# Fitting a nanobody to the ends of two helices

The target, a bacterial protein of the glyoxalase/bleomycin resistance protein/dioxygenase superfamily, poses a mixed chemical problem. Its site spans two helix ends, where greasy side chains lie beside arginines and polar backbone. A binder must cover the former while compensating the latter for any water it displaces.

Target sequence: MLNKVLLYARDPQQTSAFYQRYFGFAVHADDGDGIIELASAEGGAHLLIHQAAKSVKLGQVGVKLVFDVQDIEAFKLRSAALGLSFGSTHQADGYAFANAKDPDQNPVSISSRAFRTRA

Starting nanobody (VHH) sequence: QVQLQESGGGLVQPGGSLRLSCSASGSISGFDLLGWYRQALGKQRELVANISSEGRTAYIDSVKGRFTISRDNAKNMVYLQMNSLKPEDTAVYFCNALKLINRYIGNYNSYWGQGTQVTVSS

This is the structural model for those sequences.
């Protein structure tokens, strides 16, 4: 099973705060090994936040973190008033999604795909 | 417990203006977000505009440039200035306040007013 996703960060405290504020993570462990581990009460994989070396160019992987959100428009407006602007809402078959970037230019998305009804 | 009471709704012609007010029974400075929702007949309630404690605003696209949210912490008031009103703006408008739990935007206490009717009709 996929249990952990490790993110390299320029500023681990800033990146940790981003995922806590906007996506409901809490510090699960900060054991002094240089890795902040985040877990969500909503479940799912843990995030590991680790300091990037100064020479590493961040945001270079073709991977997107997707978060389940039922009401995309309300989430976008709350996030925008609190400092995170998502791009345009995209309509798909029975759901919607919108994209943003974390502080390290990693792509993130909010999506209602998990809540769509199927026949 | 904070009580919210809206006023300023009514009947207006297309192209007209209204200013909604929301009076709080206590301090609004402790809330992370103050907002206006609307609910048209037969539709779900939707967030229209909100404003943070730092004054940052956000609006749905259909009201940008026409609606302005503002707050007055000294008077414990929240306002929605609605200009260039259209028939599709017809709804009950609700004032809302959010207090975040552990500074997470998905976990909050929410407080609602009773609503005020806005009708845009010729």

All structures and changes in binding here are computed rather than measured, reflecting how a structure prediction rates each variant's interface. Numbering is sequential along each chain. Each variant is built on the best design so far, called the reference, and compared with it.

## CDR1, CDR2 and their CDR3 neighbors

L33M+Y108L changes L33 in CDR1, which rests against target R78 and L82, and Y108 in CDR3, which also meets R78. The variant is predicted to bind far more loosely than the reference. It has no reliable pose, so the cause is uncertain, though both mutations may disturb the packing around target R78.

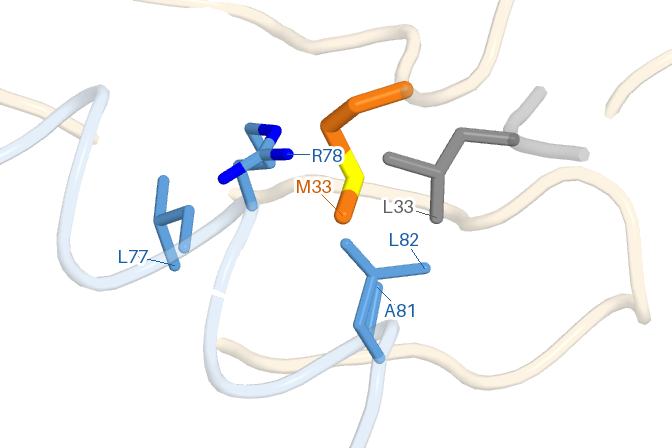
L33M beside target L77, R78, A81 and L82, with the old side chain gray, the new one orange and target residues blue. Throughout, dashed lines are the polar contacts of just the one model drawn; the text counts only contacts that most of the models share.

S52R+R56K+L98F alters S52 in CDR2, which grazes target A81 and L82, nearby R56, which lies against target A81 and G83, and L98 in CDR3, which brushes target R78. Together they lower predicted affinity sharply, leaving no convincing placement. The larger side chains at 52 and 98 may crowd the helix.

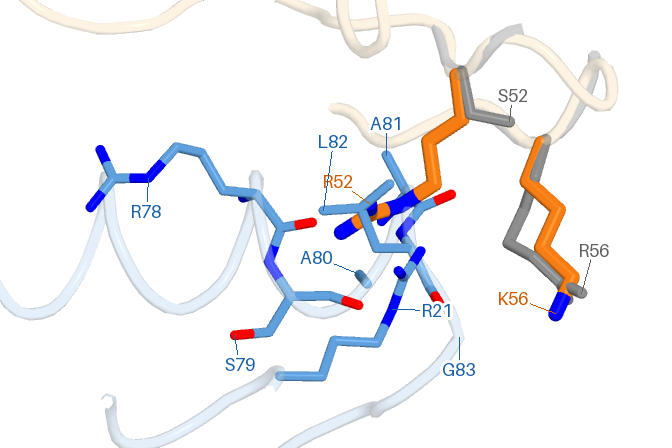
R56K and S52R near target R21 and the stretch from R78 to G83.

R56F+Y104L replaces the same arginine along with Y104 in CDR3, which covers target Y22, F23 and G24. Our calculations indicate that the pair strongly disfavors complex formation. No dependable pose emerges. Leucine may be a poor substitute for the broad ring, but either mutation could be responsible.

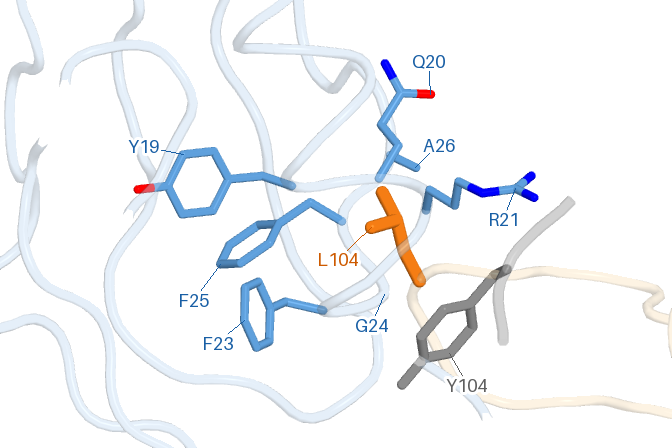
Y104L near target Q20, R21, F23 and G24.

## Around the CDR3 tip

Y59R+R103N changes two marginal contacts: Y59 in CDR2 skims target L77, and R103 in CDR3 hardly reaches target R21. The variant is predicted to bind more tightly and becomes the reference. N103 now hydrogen bonds to target R21, while R59 stays peripheral. Replacing a positive charge near an arginine with a hydrogen bond acceptor plausibly helps, although the mutations are not tested separately.

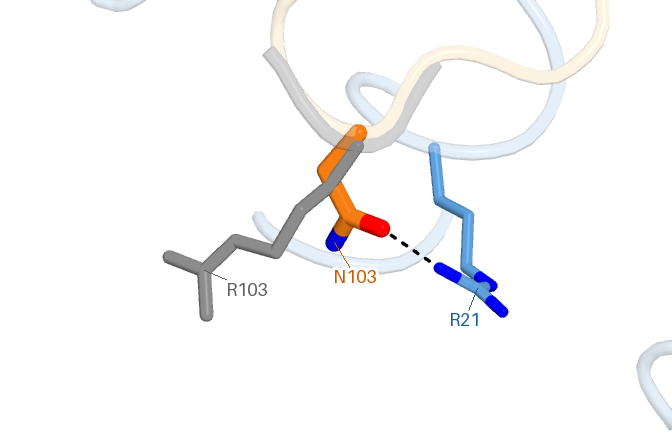
R103N beside target R21.

S52N+I105T alters S52, which now hydrogen bonds to the backbone of target A81, and I105, which nestles among target Y22, F75, R78, S79 and L82 and bonds backbone to backbone with R21. This lowers predicted affinity. N52 keeps its bond, but the pose shifts and T105 meets target E42. Binder L33 trades target R78 for A81, N103 gains target Y22, and L47 and N50 lose their hold on target L77. Threonine is probably too small and polar for the isoleucine's niche.

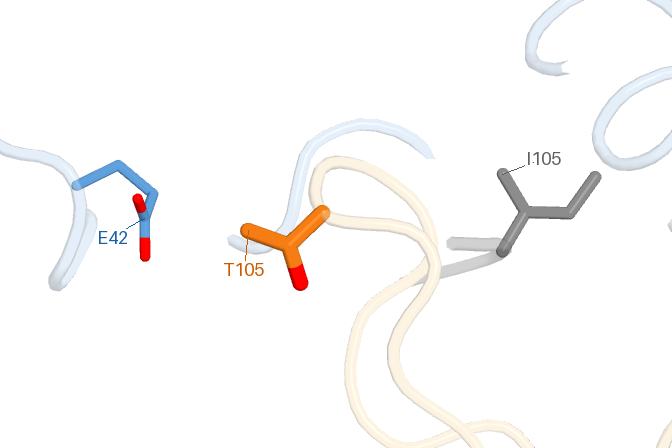
I105T with target E42.

L33E+L98G+Y104L removes two leucines that both lean on target R78, plus the tyrosine over target Y22 to G24. Binding is expected to be far looser than in the reference, and no pose is trustworthy. Lost nonpolar packing may outweigh any attraction between the glutamate and target R78.

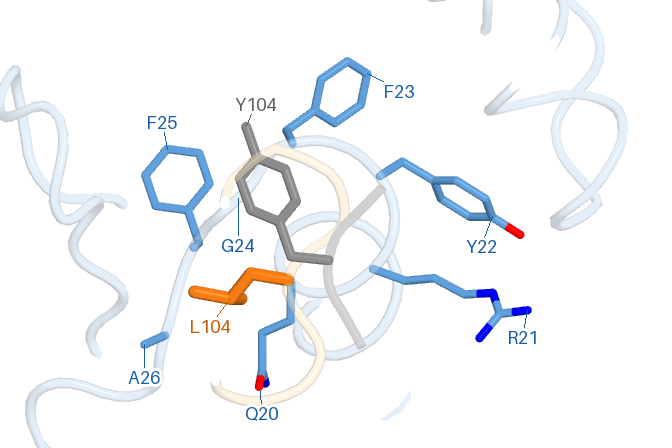
Y104L alongside target Q20 through A26.

L33F+L100G+Y104P changes L33 and Y104 again, along with L100, a CDR3 residue in faint contact with target L82. The effect is a steep fall in predicted affinity, with no clear binding geometry. Glycine loosens a backbone and proline restricts it, so CDR3 may lose its shape as well as its tyrosine contact.

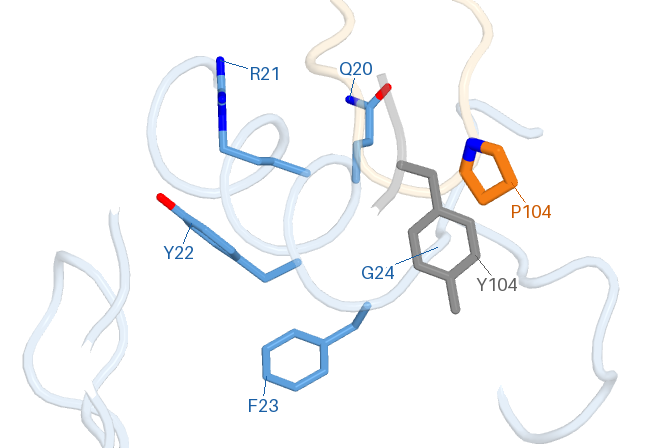
Y104P alongside target Q20 through G24.

## The face over target L77 and R78

N50H+R59Y+L98E changes N50 in CDR2, which hydrogen bonds to the backbone of target L77, reverts the peripheral R59, and replaces the leucine against target R78. Our calculations indicate that this favors complex formation, and it becomes the reference.

E98 forms a salt bridge with target R78, while H50 rests against that arginine and I105 gains a backbone hydrogen bond to it. Position 50 loses its original bond, A58 loses target A80, and I105 loses target F75. Charge pairing is an appealing explanation for the net gain, but the three mutations share the credit.

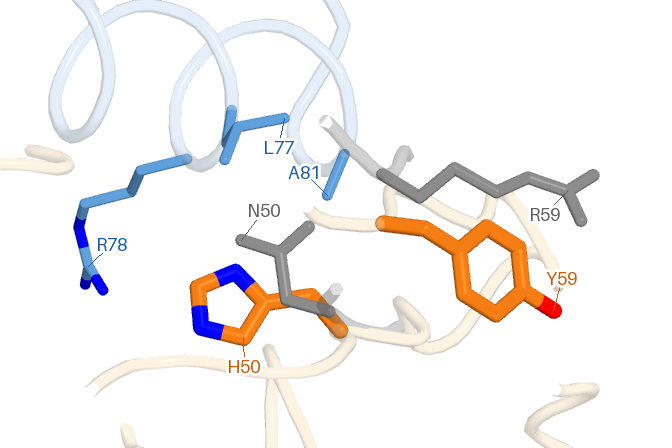
N50H and R59Y near target L77, R78 and A81.

A58G+Y59F trims a methyl group that presses on target L77 and removes the hydroxyl from a ring that only grazes it. The binder is predicted to be tighter, and both CDR2 mutations are carried forward. G58 and F59 make little contact themselves. However, H50 leaves target R78 to lie against L77 and A81, hydrogen bonding to the L77 backbone. The benefit may be indirect, with extra room letting the histidine settle.

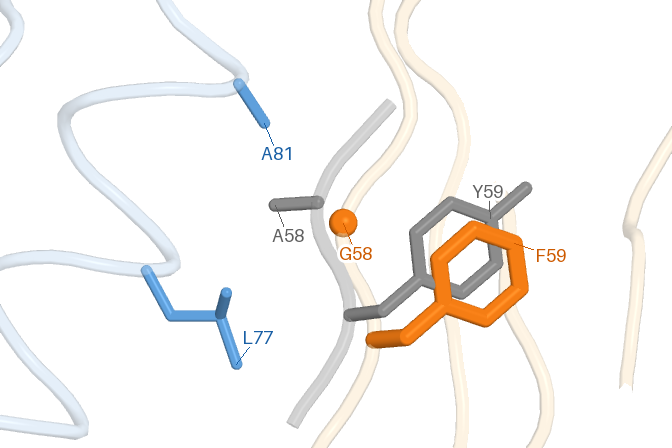
A58G and Y59F near target L77 and A81.

## The loops at the two helix ends

D32K+Y104H reverses a CDR1 charge at the fringe of target L82 and replaces the ring covering target Y22 to G24. It lowers predicted affinity greatly, and no credible pose remains. The smaller, more polar histidine may cover this patch poorly. Every variant lacking Y104 has fared badly, though always with other mutations present.

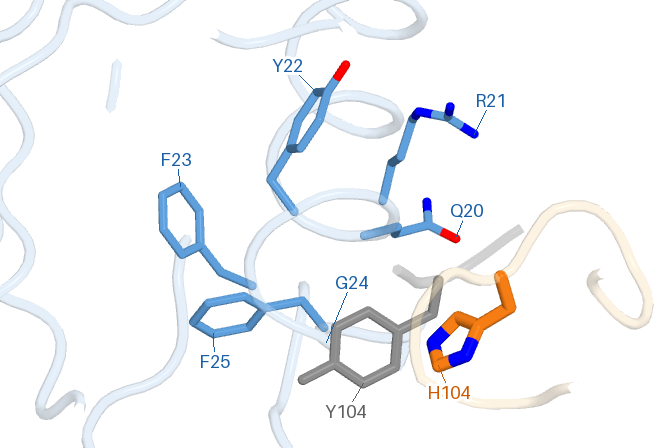
Y104H alongside target Q20 through F25.

S52L+G58H replaces the serine bonded to the backbone of target A81 and the glycine beside target L77. The calculations show complex formation to be strongly disfavored, without a reliable structure. Leucine's side chain cannot hydrogen bond, and histidine may overfill the space at 58.

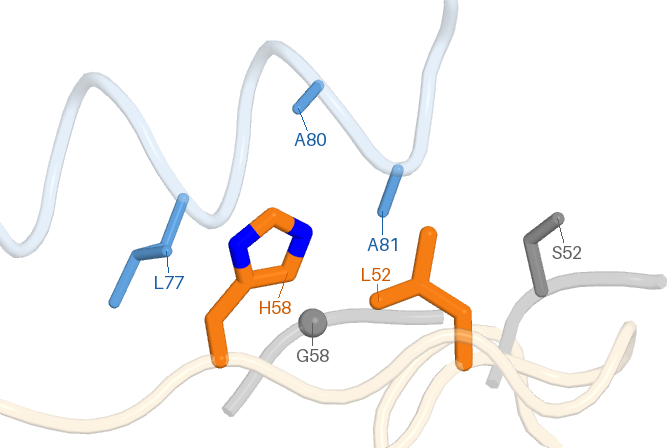
S52L and G58H near target L77, A80 and A81.

R56D+L100E+Y108E introduces three acids. In the reference, R56 contacts target A81 and bonds to its backbone, L100 skims target R21, R78 and L82, and Y108 lies against target R78. Predicted binding is far looser, with no settled pose. Negative charge apparently is not enough near these arginines: the acids may sacrifice packing and repel the binder's own E98.

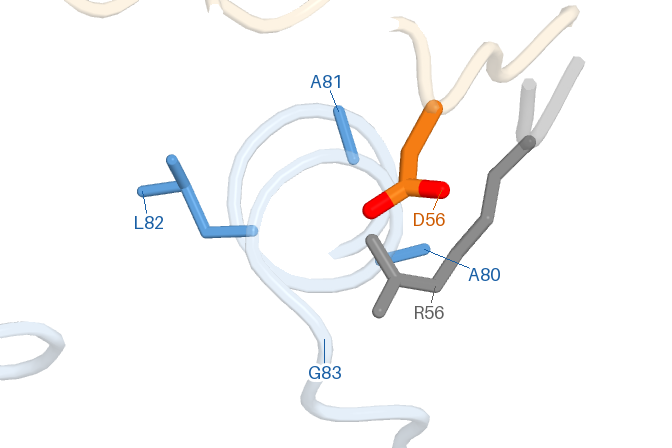
R56D near target A80 through G83.

S52K+L100R puts positive charges in place of the serine bonded to target A81 and the leucine near both target arginines. Here the result is a large drop in predicted affinity. There is no dependable pose to inspect, but repulsion and crowding are reasonable suspects.

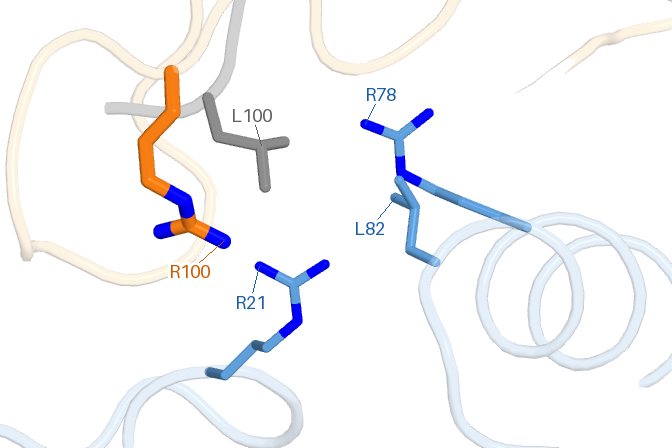
L100R near target R21, R78 and L82.

H50Y+R56K changes two residues that hydrogen bond to the target backbone, at L77 and A81 respectively. Our calculations indicate that this disfavors complex formation. Y50 touches target A81 but lacks the bond to L77, and K56 makes no consistent contact. S52 also loses its bond to target A81, although L33 gains contact there. Similar chemistry seems insufficient where hydrogen bonds need a particular geometry.

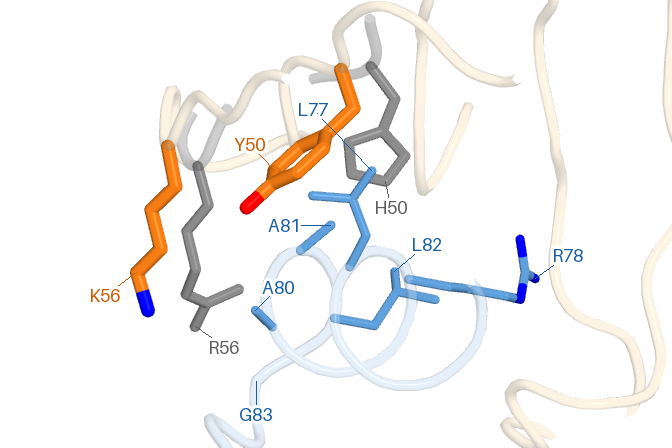
H50Y and R56K near target L77, A81 and their neighbors.

N103D+I105G alters the asparagine bonded to target R21 and the isoleucine seated among target R21, Y22, S79 and L82. The binder is expected to be far looser than the reference and cannot be placed reliably. Aspartate could in principle pair with the arginine, so losing the isoleucine's bulk is the likelier cause, consistent with the earlier threonine variant.

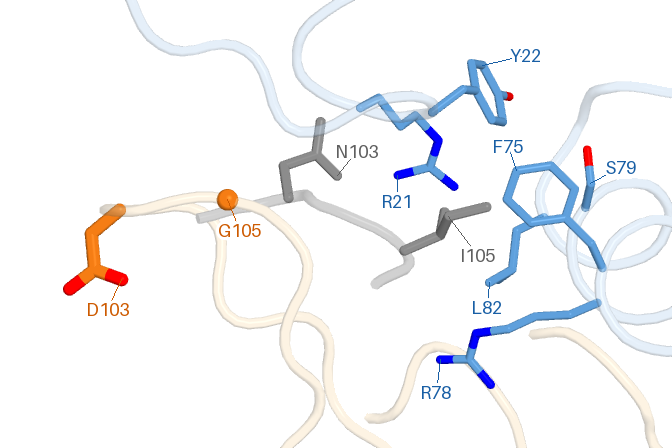
I105G and N103D near target R21, Y22, F75, R78, S79 and L82.

## The whole interface

The best design carries N50H+A58G+Y59F+L98E+R103N relative to the start. It is predicted to bind far better than the starting nanobody, with moderate confidence in the modelled interface.

Final sequence: QVQLQESGGGLVQPGGSLRLSCSASGSISGFDLLGWYRQALGKQRELVAHISSEGRTGFIDSVKGRFTISRDNAKNMVYLQMNSLKPEDTAVYFCNAEKLINNYIGNYNSYWGQGTQVTVSS

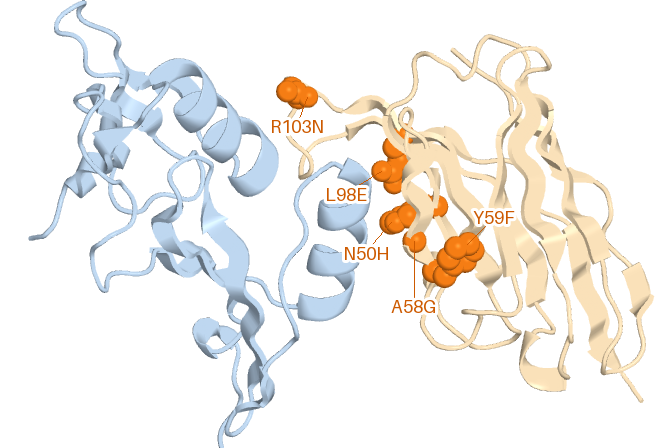
The final complex, with the target pale blue, the binder pale orange and side chains that differ from the start as orange spheres.

The predictions favor a bulky nonpolar residue, I105, between the two helices, with aromatic Y104 covering target Y22 to G24. Binder L33, L47 and Y108 supply further packing. Each target arginine is best served by a well-placed partner: acidic E98 for R78 and neutral, polar N103 for R21. In CDR2, the preferred design uses H50, S52 and R56 to hydrogen bond to the target backbone at L77 and A81, and keeps position 58 small.

The predictions argue against shrinking I105, replacing Y104, putting bulky groups at 52 or 58, or placing either charge at 100. Because every variant combines mutations, these preferences remain inferences about individual positions.